Mutations in a minibinder against ubiquitin-related modifier 1

The target, fungal ubiquitin-related modifier 1: MGSHMTGENGQLALLDITVEFTGGLEMLFSNQRKHKISLPSLDITGAPSNIAYLIKYLCQNLMKDERKELFVLDDSVRPGILVLINDADWELEGEEQYRIQQNDNILFVSTLHGG

The starting binder, 94 residues long: SLKKLARLVKIELHLAIYAEAQKILEKAVEEIKKSDDPEELYDYFVEEFEEAGEEIFEEFIKKFDSEEIKEMIEKEKPRWQKWFRYLVKKIINQ

Predicted complex (target, then binder):
Amino acid sequence: MGSHMTGENGQLALLDITVEFTGGLEMLFSNQRKHKISLPSLDITGAPSNIAYLIKYLCQNLMKDERKELFVLDDSVRPGILVLINDADWELEGEEQYRIQQNDNILFVSTLHGG
Amino acid sequence: SLKKLARLVKIELHLAIYAEAQKILEKAVEEIKKSDDPEELYDYFVEEFEEAGEEIFEEFIKKFDSEEIKEMIEKEKPRWQKWFRYLVKKIINQ
Repeated sequence: MGSHMTGENGQLALLDITVEFTGGLEMLFSNQRKHKISLPSLDITGAPSNIAYLIKYLCQNLMKDERKELFVLDDSVRPGILVLINDADWELEGEEQYRIQQNDNILFVSTLHGG
Repeated sequence: SLKKLARLVKIELHLAIYAEAQKILEKAVEEIKKSDDPEELYDYFVEEFEEAGEEIFEEFIKKFDSEEIKEMIEKEKPRWQKWFRYLVKKIINQ
């Protein structure tokens, strides 16, 4: 079973994705808009990683600022943040439950003009 | 399309609500720092935001007359209110 399934998609469990932050959110993430990350393909329960897991991952691994309320509320993005999955509003893709795919681009936009 | 319009309306709603939240929070920072009883000011500022926000929500519901927009607002309203309460408590506890 295992060894013969070692092609390009063997047992590796990482997804290569791009996460972007705009509208002032980049200040919470090292003042960097674009982040290329290797996300575990399964969450801590062994379920496929979705946007809910990505949000936790970002808070735990990329955000150093203690003010998590500027990004999250109740385990999801706070009000005033839009989420785009490959340029589509996440409402069209299942929101927190969208299963992340290889090469996805996830954009978090604060609709608050931070300037 | 209706989906593009709903997204634009959502952006405009967020901008309007945040502008009100920012004005109220700026007053809250100043008055809470000067108060001998900041806990009494918590309810005052929360109520001010809820009233201003409700007016904005009703304007958007009336202007666009859409079940999709009404449903969005019903989902968003309690999250905005919870977020604002959290921020006022942080100001009081600083």

The site on the target combined a largely nonpolar patch (Pro79, Gly80, Leu82, Leu112) with an acidic border (Glu69, Asp74, Glu91, Glu95). The binder met it with its first and third helices. All structures and binding effects here were computed, and none was measured experimentally.

The first variant changed binder Arg7 to Glu in helix 1, where the arginine grazed target Leu84, Asp87 and Asp89. Due to this mutation, the predicted interaction was undermined, and Arg7 stayed. No reliable pose emerged, perhaps because the two aspartates repelled the new carboxylate.

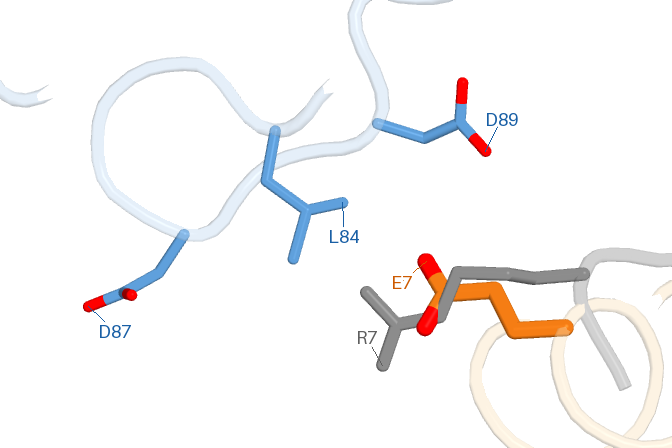
Binder Arg7 to Glu, with the old side chain gray, the new one orange, and target Leu84, Asp87 and Asp89 blue. In every panel, a dashed line is a polar contact in that particular model; the description keeps to bonds found in a majority of the models.

In helix 3, binder Glu76, which brushed target Pro79, went to Gln. This variant was expected to bind more strongly than the start and became the running best. Gln76 hydrogen-bonded to target Glu91, probably suiting that acidic neighbour better than another acid had.

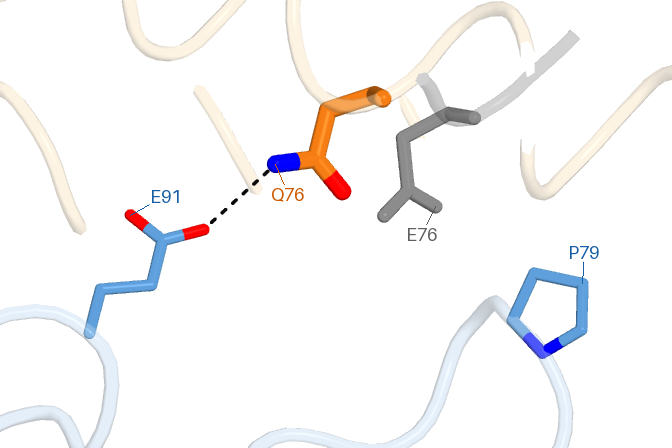
Binder Glu76 to Gln, with target Pro79 and Glu91.

Next came binder Arg7 to Ile and Ile11 to Val. The arginine lay against target Leu84 and bonded to the Asp87 backbone, while Ile11 rested on target Leu82. The pair strengthened predicted binding and was kept. Ile7 contacted target Leu84 and Asp89, and Val11 only skimmed target Leu82 and Thr111. Nonpolar packing may have helped, but the mutations were not separated.

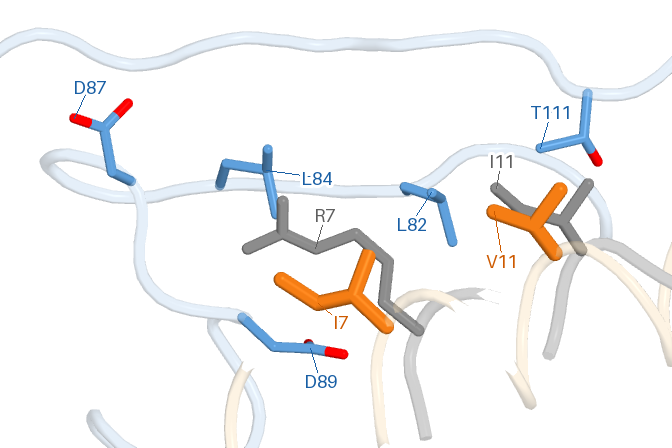
Binder Arg7 to Ile and Ile11 to Val, with target Leu82, Leu84, Asp87, Asp89 and Thr111.

When binder Ile7 to Thr was introduced at that contact with target Leu84 and Asp89, the modelled complex was weaker, so Ile7 remained. Threonine just reached Asp89, and binder His14 lost its hydrogen bond to target Thr111. The smaller side chain probably left Leu84 uncovered.

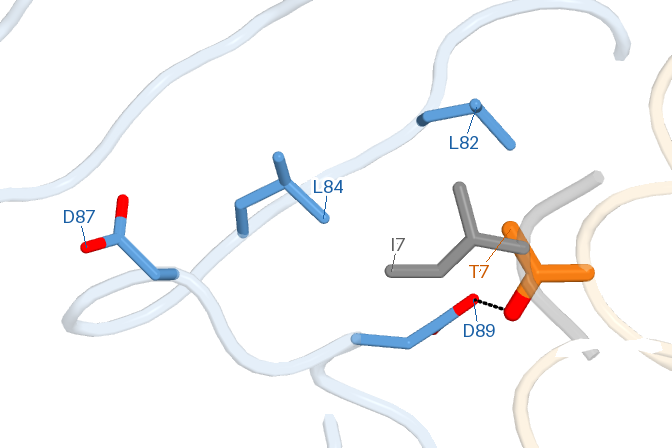
Binder Ile7 to Thr, with target Leu82, Leu84, Asp87 and Asp89.

The same binder Ile7 went to Lys, alongside Leu25 to Val in helix 1 and Ile61 to Leu in helix 2, two positions without steady target contact. This amounted to a large predicted downgrade and was discarded. Losing the isoleucine's packing or disturbing the fold could be responsible, but there was no dependable pose to consult.

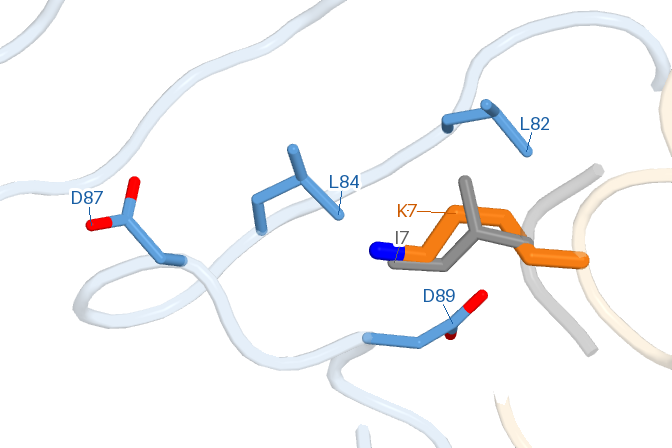
Binder Ile7 to Lys, with target Leu82, Leu84, Asp87 and Asp89.

Another variant combined binder Val11 to Leu with Trp80 to Phe and Tyr86 to Phe in helix 3. On the target, the valine skimmed Leu82 and Thr111, the tryptophan covered Pro79, Gly80 and Leu112, and the tyrosine met Glu69 and Leu73. It was one to drop, predicted to bind far worse. The binder could not be placed reliably, leaving the blame unassigned among three conservative changes.

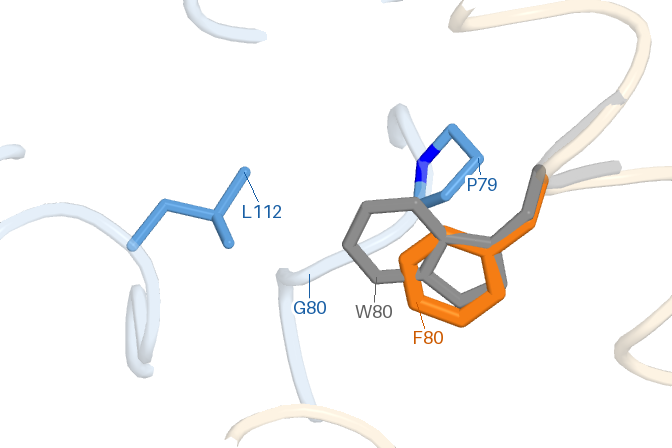
Binder Trp80 to Phe, with target Pro79, Gly80 and Leu112.

Binder Trp80 to Tyr was then paired with Tyr18 to Leu, at a helix 1 position touching target Leu112 and His113. With these mutations the computed interaction suffered, and neither was kept. Leu18 made no steady contact, Tyr80 held only target Pro79, and binder His14 lost its hydrogen bond. The smaller residues apparently covered too little surface.

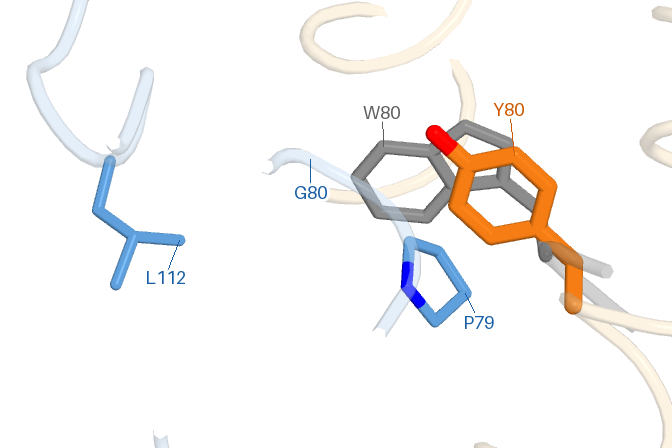
Binder Trp80 to Tyr, with target Pro79, Gly80 and Leu112.

Binder Tyr18 to Asn and Trp80 to Phe came with Arg79 to Trp, replacing a helix 3 arginine bonded to the backbone of target Leu73 and Val77. The variant was expected to bind far more weakly than the running best and was set aside. It gave no trustworthy pose, so lost backbone bonds and a smaller ring at position 80 are only candidate causes.

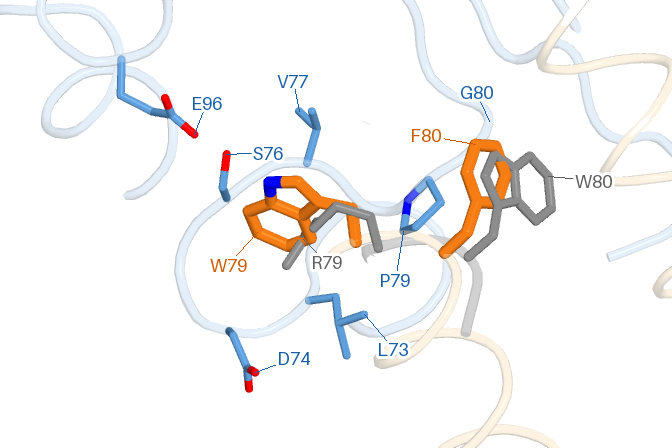
Binder Arg79 to Trp and Trp80 to Phe, with target Leu73, Val77, Pro79 and Gly80.

Further along helix 3, binder Trp83 to Arg and Lys90 to Arg altered a ring lying on target Pro79 and a salt bridge to target Glu69. Together they weakened predicted binding and were rejected. The bridge survived, and Arg83 bonded to the Glu69 backbone, but it also sat near target Arg78, where like charges probably repelled.

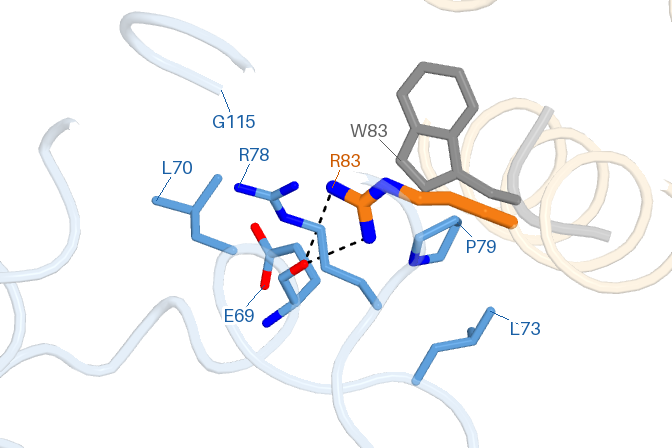
Binder Trp83 to Arg, with target Glu69, Arg78 and Pro79.

When binder Tyr18, on target Leu112 and His113, was changed alone to Thr, the modelled complex was weaker, and tyrosine stayed. Threonine retained only Leu112, while binder His14 lost target Gly80 and Thr111, and binder Ile7 lost target Leu84. The cost may have come from a shift along helix 1.

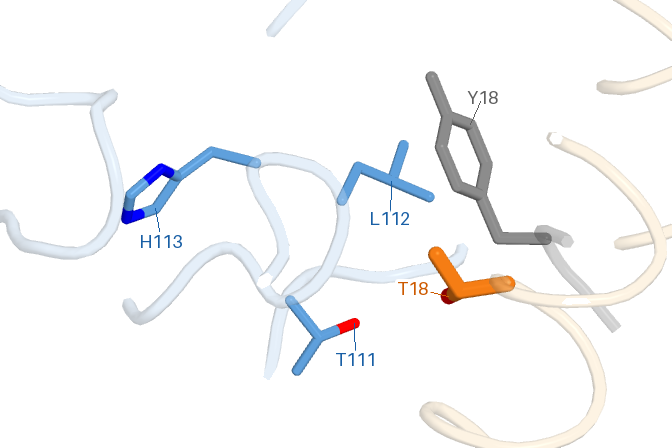
Binder Tyr18 to Thr, with target Thr111, Leu112 and His113.

Binder Tyr18 to Leu returned with Leu15 to Asp and Lys82 to Asp. Leu15 grazed target Thr111, and Lys82 lay on target Leu73 while pairing with Asp74. The set counted as a predicted downgrade and was left behind. Leu18 kept target Leu112, but both aspartates made only glancing contact. The broken salt bridge was a plausible contributor.

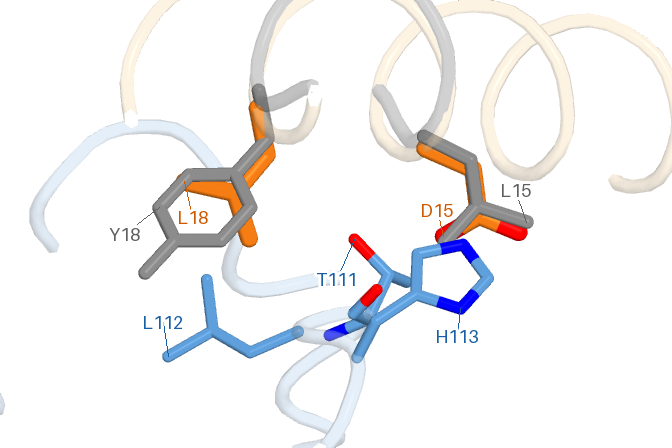
Binder Tyr18 to Leu and Leu15 to Asp, with target Thr111, Leu112 and His113.

Binder His14, which sat on target Gly80 and hydrogen-bonded to Thr111, went to Phe. This was a keeper, predicted to bind better. The phenyl ring spanned target Gly80, Leu82 and Thr111, suggesting that broader nonpolar packing outweighed the hydrogen bond.

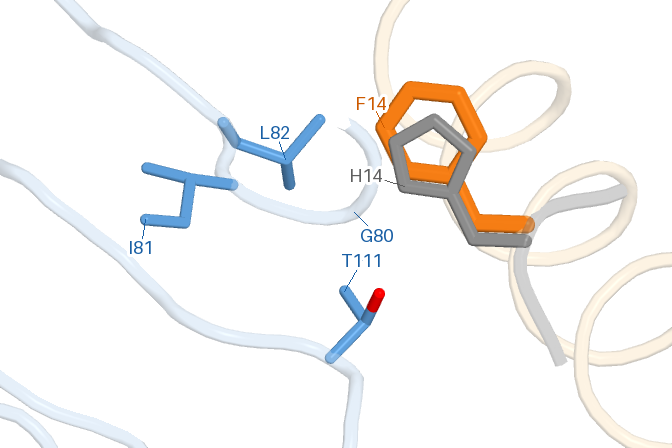
Binder His14 to Phe, with target Gly80, Ile81, Leu82 and Thr111.

In helix 3, binder Met72 went to Lys and Arg79 to Leu. The methionine brushed target Glu91, and the arginine now only skimmed target Pro79, Trp90 and Glu95. Owing to the pair, the predicted interaction was weakened, and both were dropped. Lys72 formed a salt bridge with target Glu91 and Leu79 met target Pro79, but binder Gln76 lost its bond to Glu91, possibly displaced by the lysine.

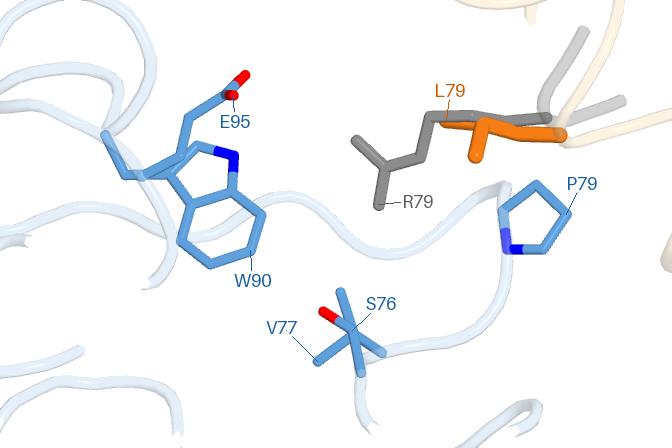
Binder Arg79 to Leu, with target Val77, Pro79, Trp90 and Glu95.

Binder Lys3, resting on target Leu92 near the start of helix 1, went to Met. The variant was expected to bind about on par with the running best and was not adopted. Methionine kept Leu92 and added target Ala88, perhaps offset by binder Lys10 losing its packing against target Asp89.

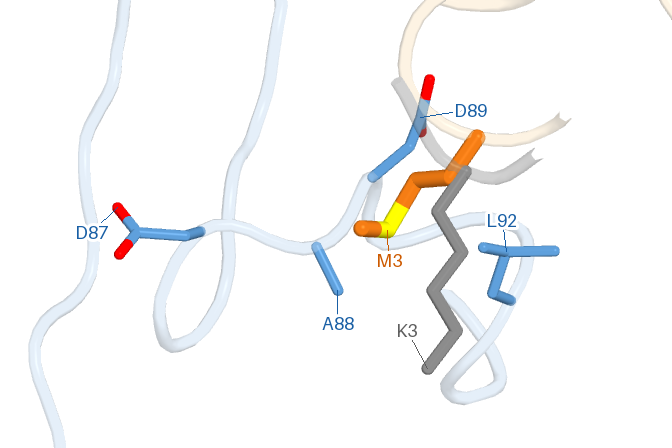
Binder Lys3 to Met, with target Ala88, Asp89 and Leu92.

Binder Phe14 to Leu replaced the ring over target Gly80, Leu82 and Thr111. It greatly weakened predicted binding, so Phe14 stayed. Leucine reached only Gly80. Hydrophobicity alone seemed insufficient, and a flat ring probably fits better over the surface a glycine leaves exposed.

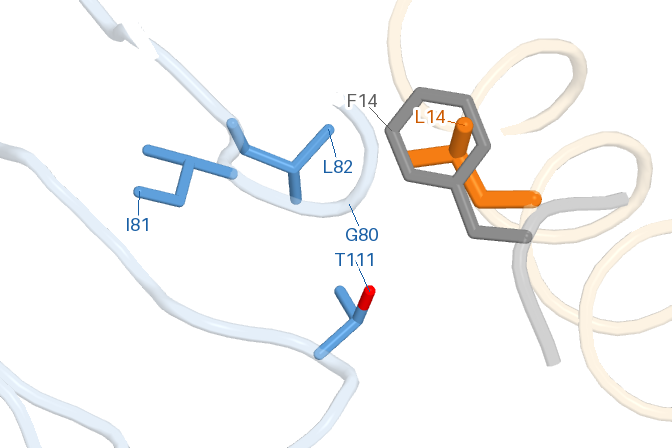
Binder Phe14 to Leu, with target Gly80, Ile81, Leu82 and Thr111.

When binder Tyr18, by now touching only target Leu112, was changed alone to Asn, predicted binding was essentially no different, and the running best stood. Asparagine kept that contact. Tyrosine may have mattered less once binder Phe14 anchored the helix, although threonine was not retested to check this.

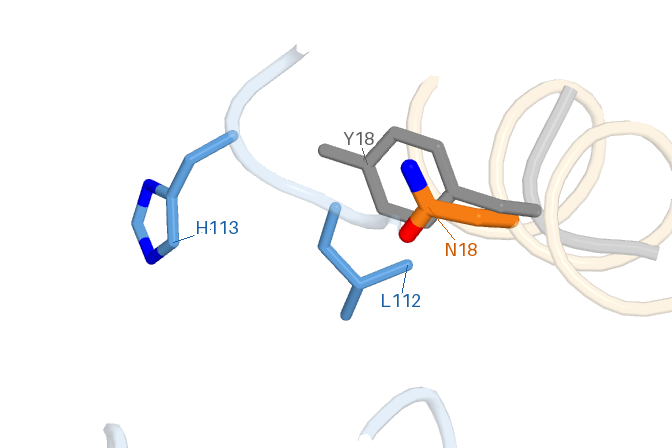
Binder Tyr18 to Asn, with target Leu112 and His113.

Binder Ala6, a helix 1 residue with no steady target contact, went to Phe. It proved an upgrade in predicted binding and was carried forward. The ring reached target Asp89, Glu91 and Leu92, presumably burying surface that alanine was too short to cover.

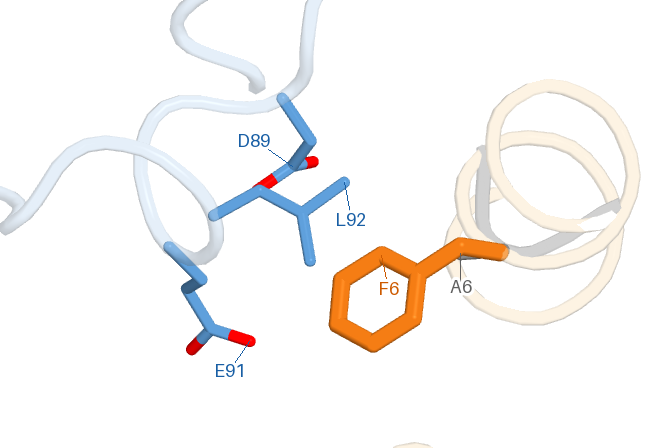
Binder Ala6 to Phe, with target Asp89, Glu91 and Leu92.

Binder Tyr18 to Gly, Glu20 to Val and Lys90 to Met came together. Tyr18 lay on target Leu112, Glu20 had no steady partner on the target, and Lys90 paired with target Glu69. The variant was one to keep, with better predicted binding. Gly18 scarcely reached Leu112, Val20 remained out of contact, and Met90 lay against Glu69. Binder Arg79 traded a salt bridge with target Glu95 for a bond to the Val77 backbone. These contacts do not clearly explain the gain.

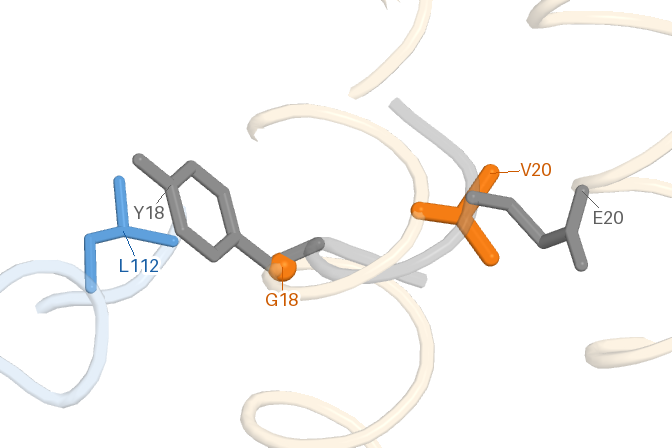
Binder Tyr18 to Gly and Glu20 to Val, with target Leu112.

That variant was the best overall, with a confidently modelled interface and far better predicted binding than the start. It carried Phe6, Ile7, Val11, Phe14, Gly18, Val20, Gln76 and Met90.

Its sequence: SLKKLFILVKVELFLAIGAVAQKILEKAVEEIKKSDDPEELYDYFVEEFEEAGEEIFEEFIKKFDSEEIKEMIEKQKPRWQKWFRYLVKMIINQ

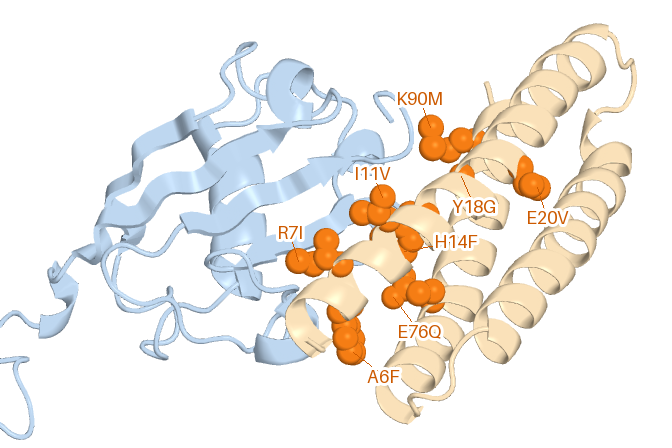
The final complex, with the target pale blue, the binder pale orange, and side chains that differ from the start as orange spheres.

Against this target, the predictions favor broad rings over the nonpolar patch. The clearest case is binder Phe14 across target Gly80, Leu82 and Thr111, supported by binder Ile7 on target Leu84 and binder Phe6 on target Glu91 and Leu92. They also favor keeping binder Trp80 and Trp83 around target Pro79, although these were only replaced alongside other mutations. At the border, the favored design has a neutral amide at binder position 76, binder Arg79 bonded to the target backbone, and binder Lys10, Lys75 and Lys82 paired with target acids. Binder Tyr18 and Lys90 were ultimately dispensable. The predictions argue against glutamate or threonine at binder position 7 and leucine at 14, and more tentatively against smaller rings at 80, an acid facing target Asp74, or a positive charge beside target Arg78.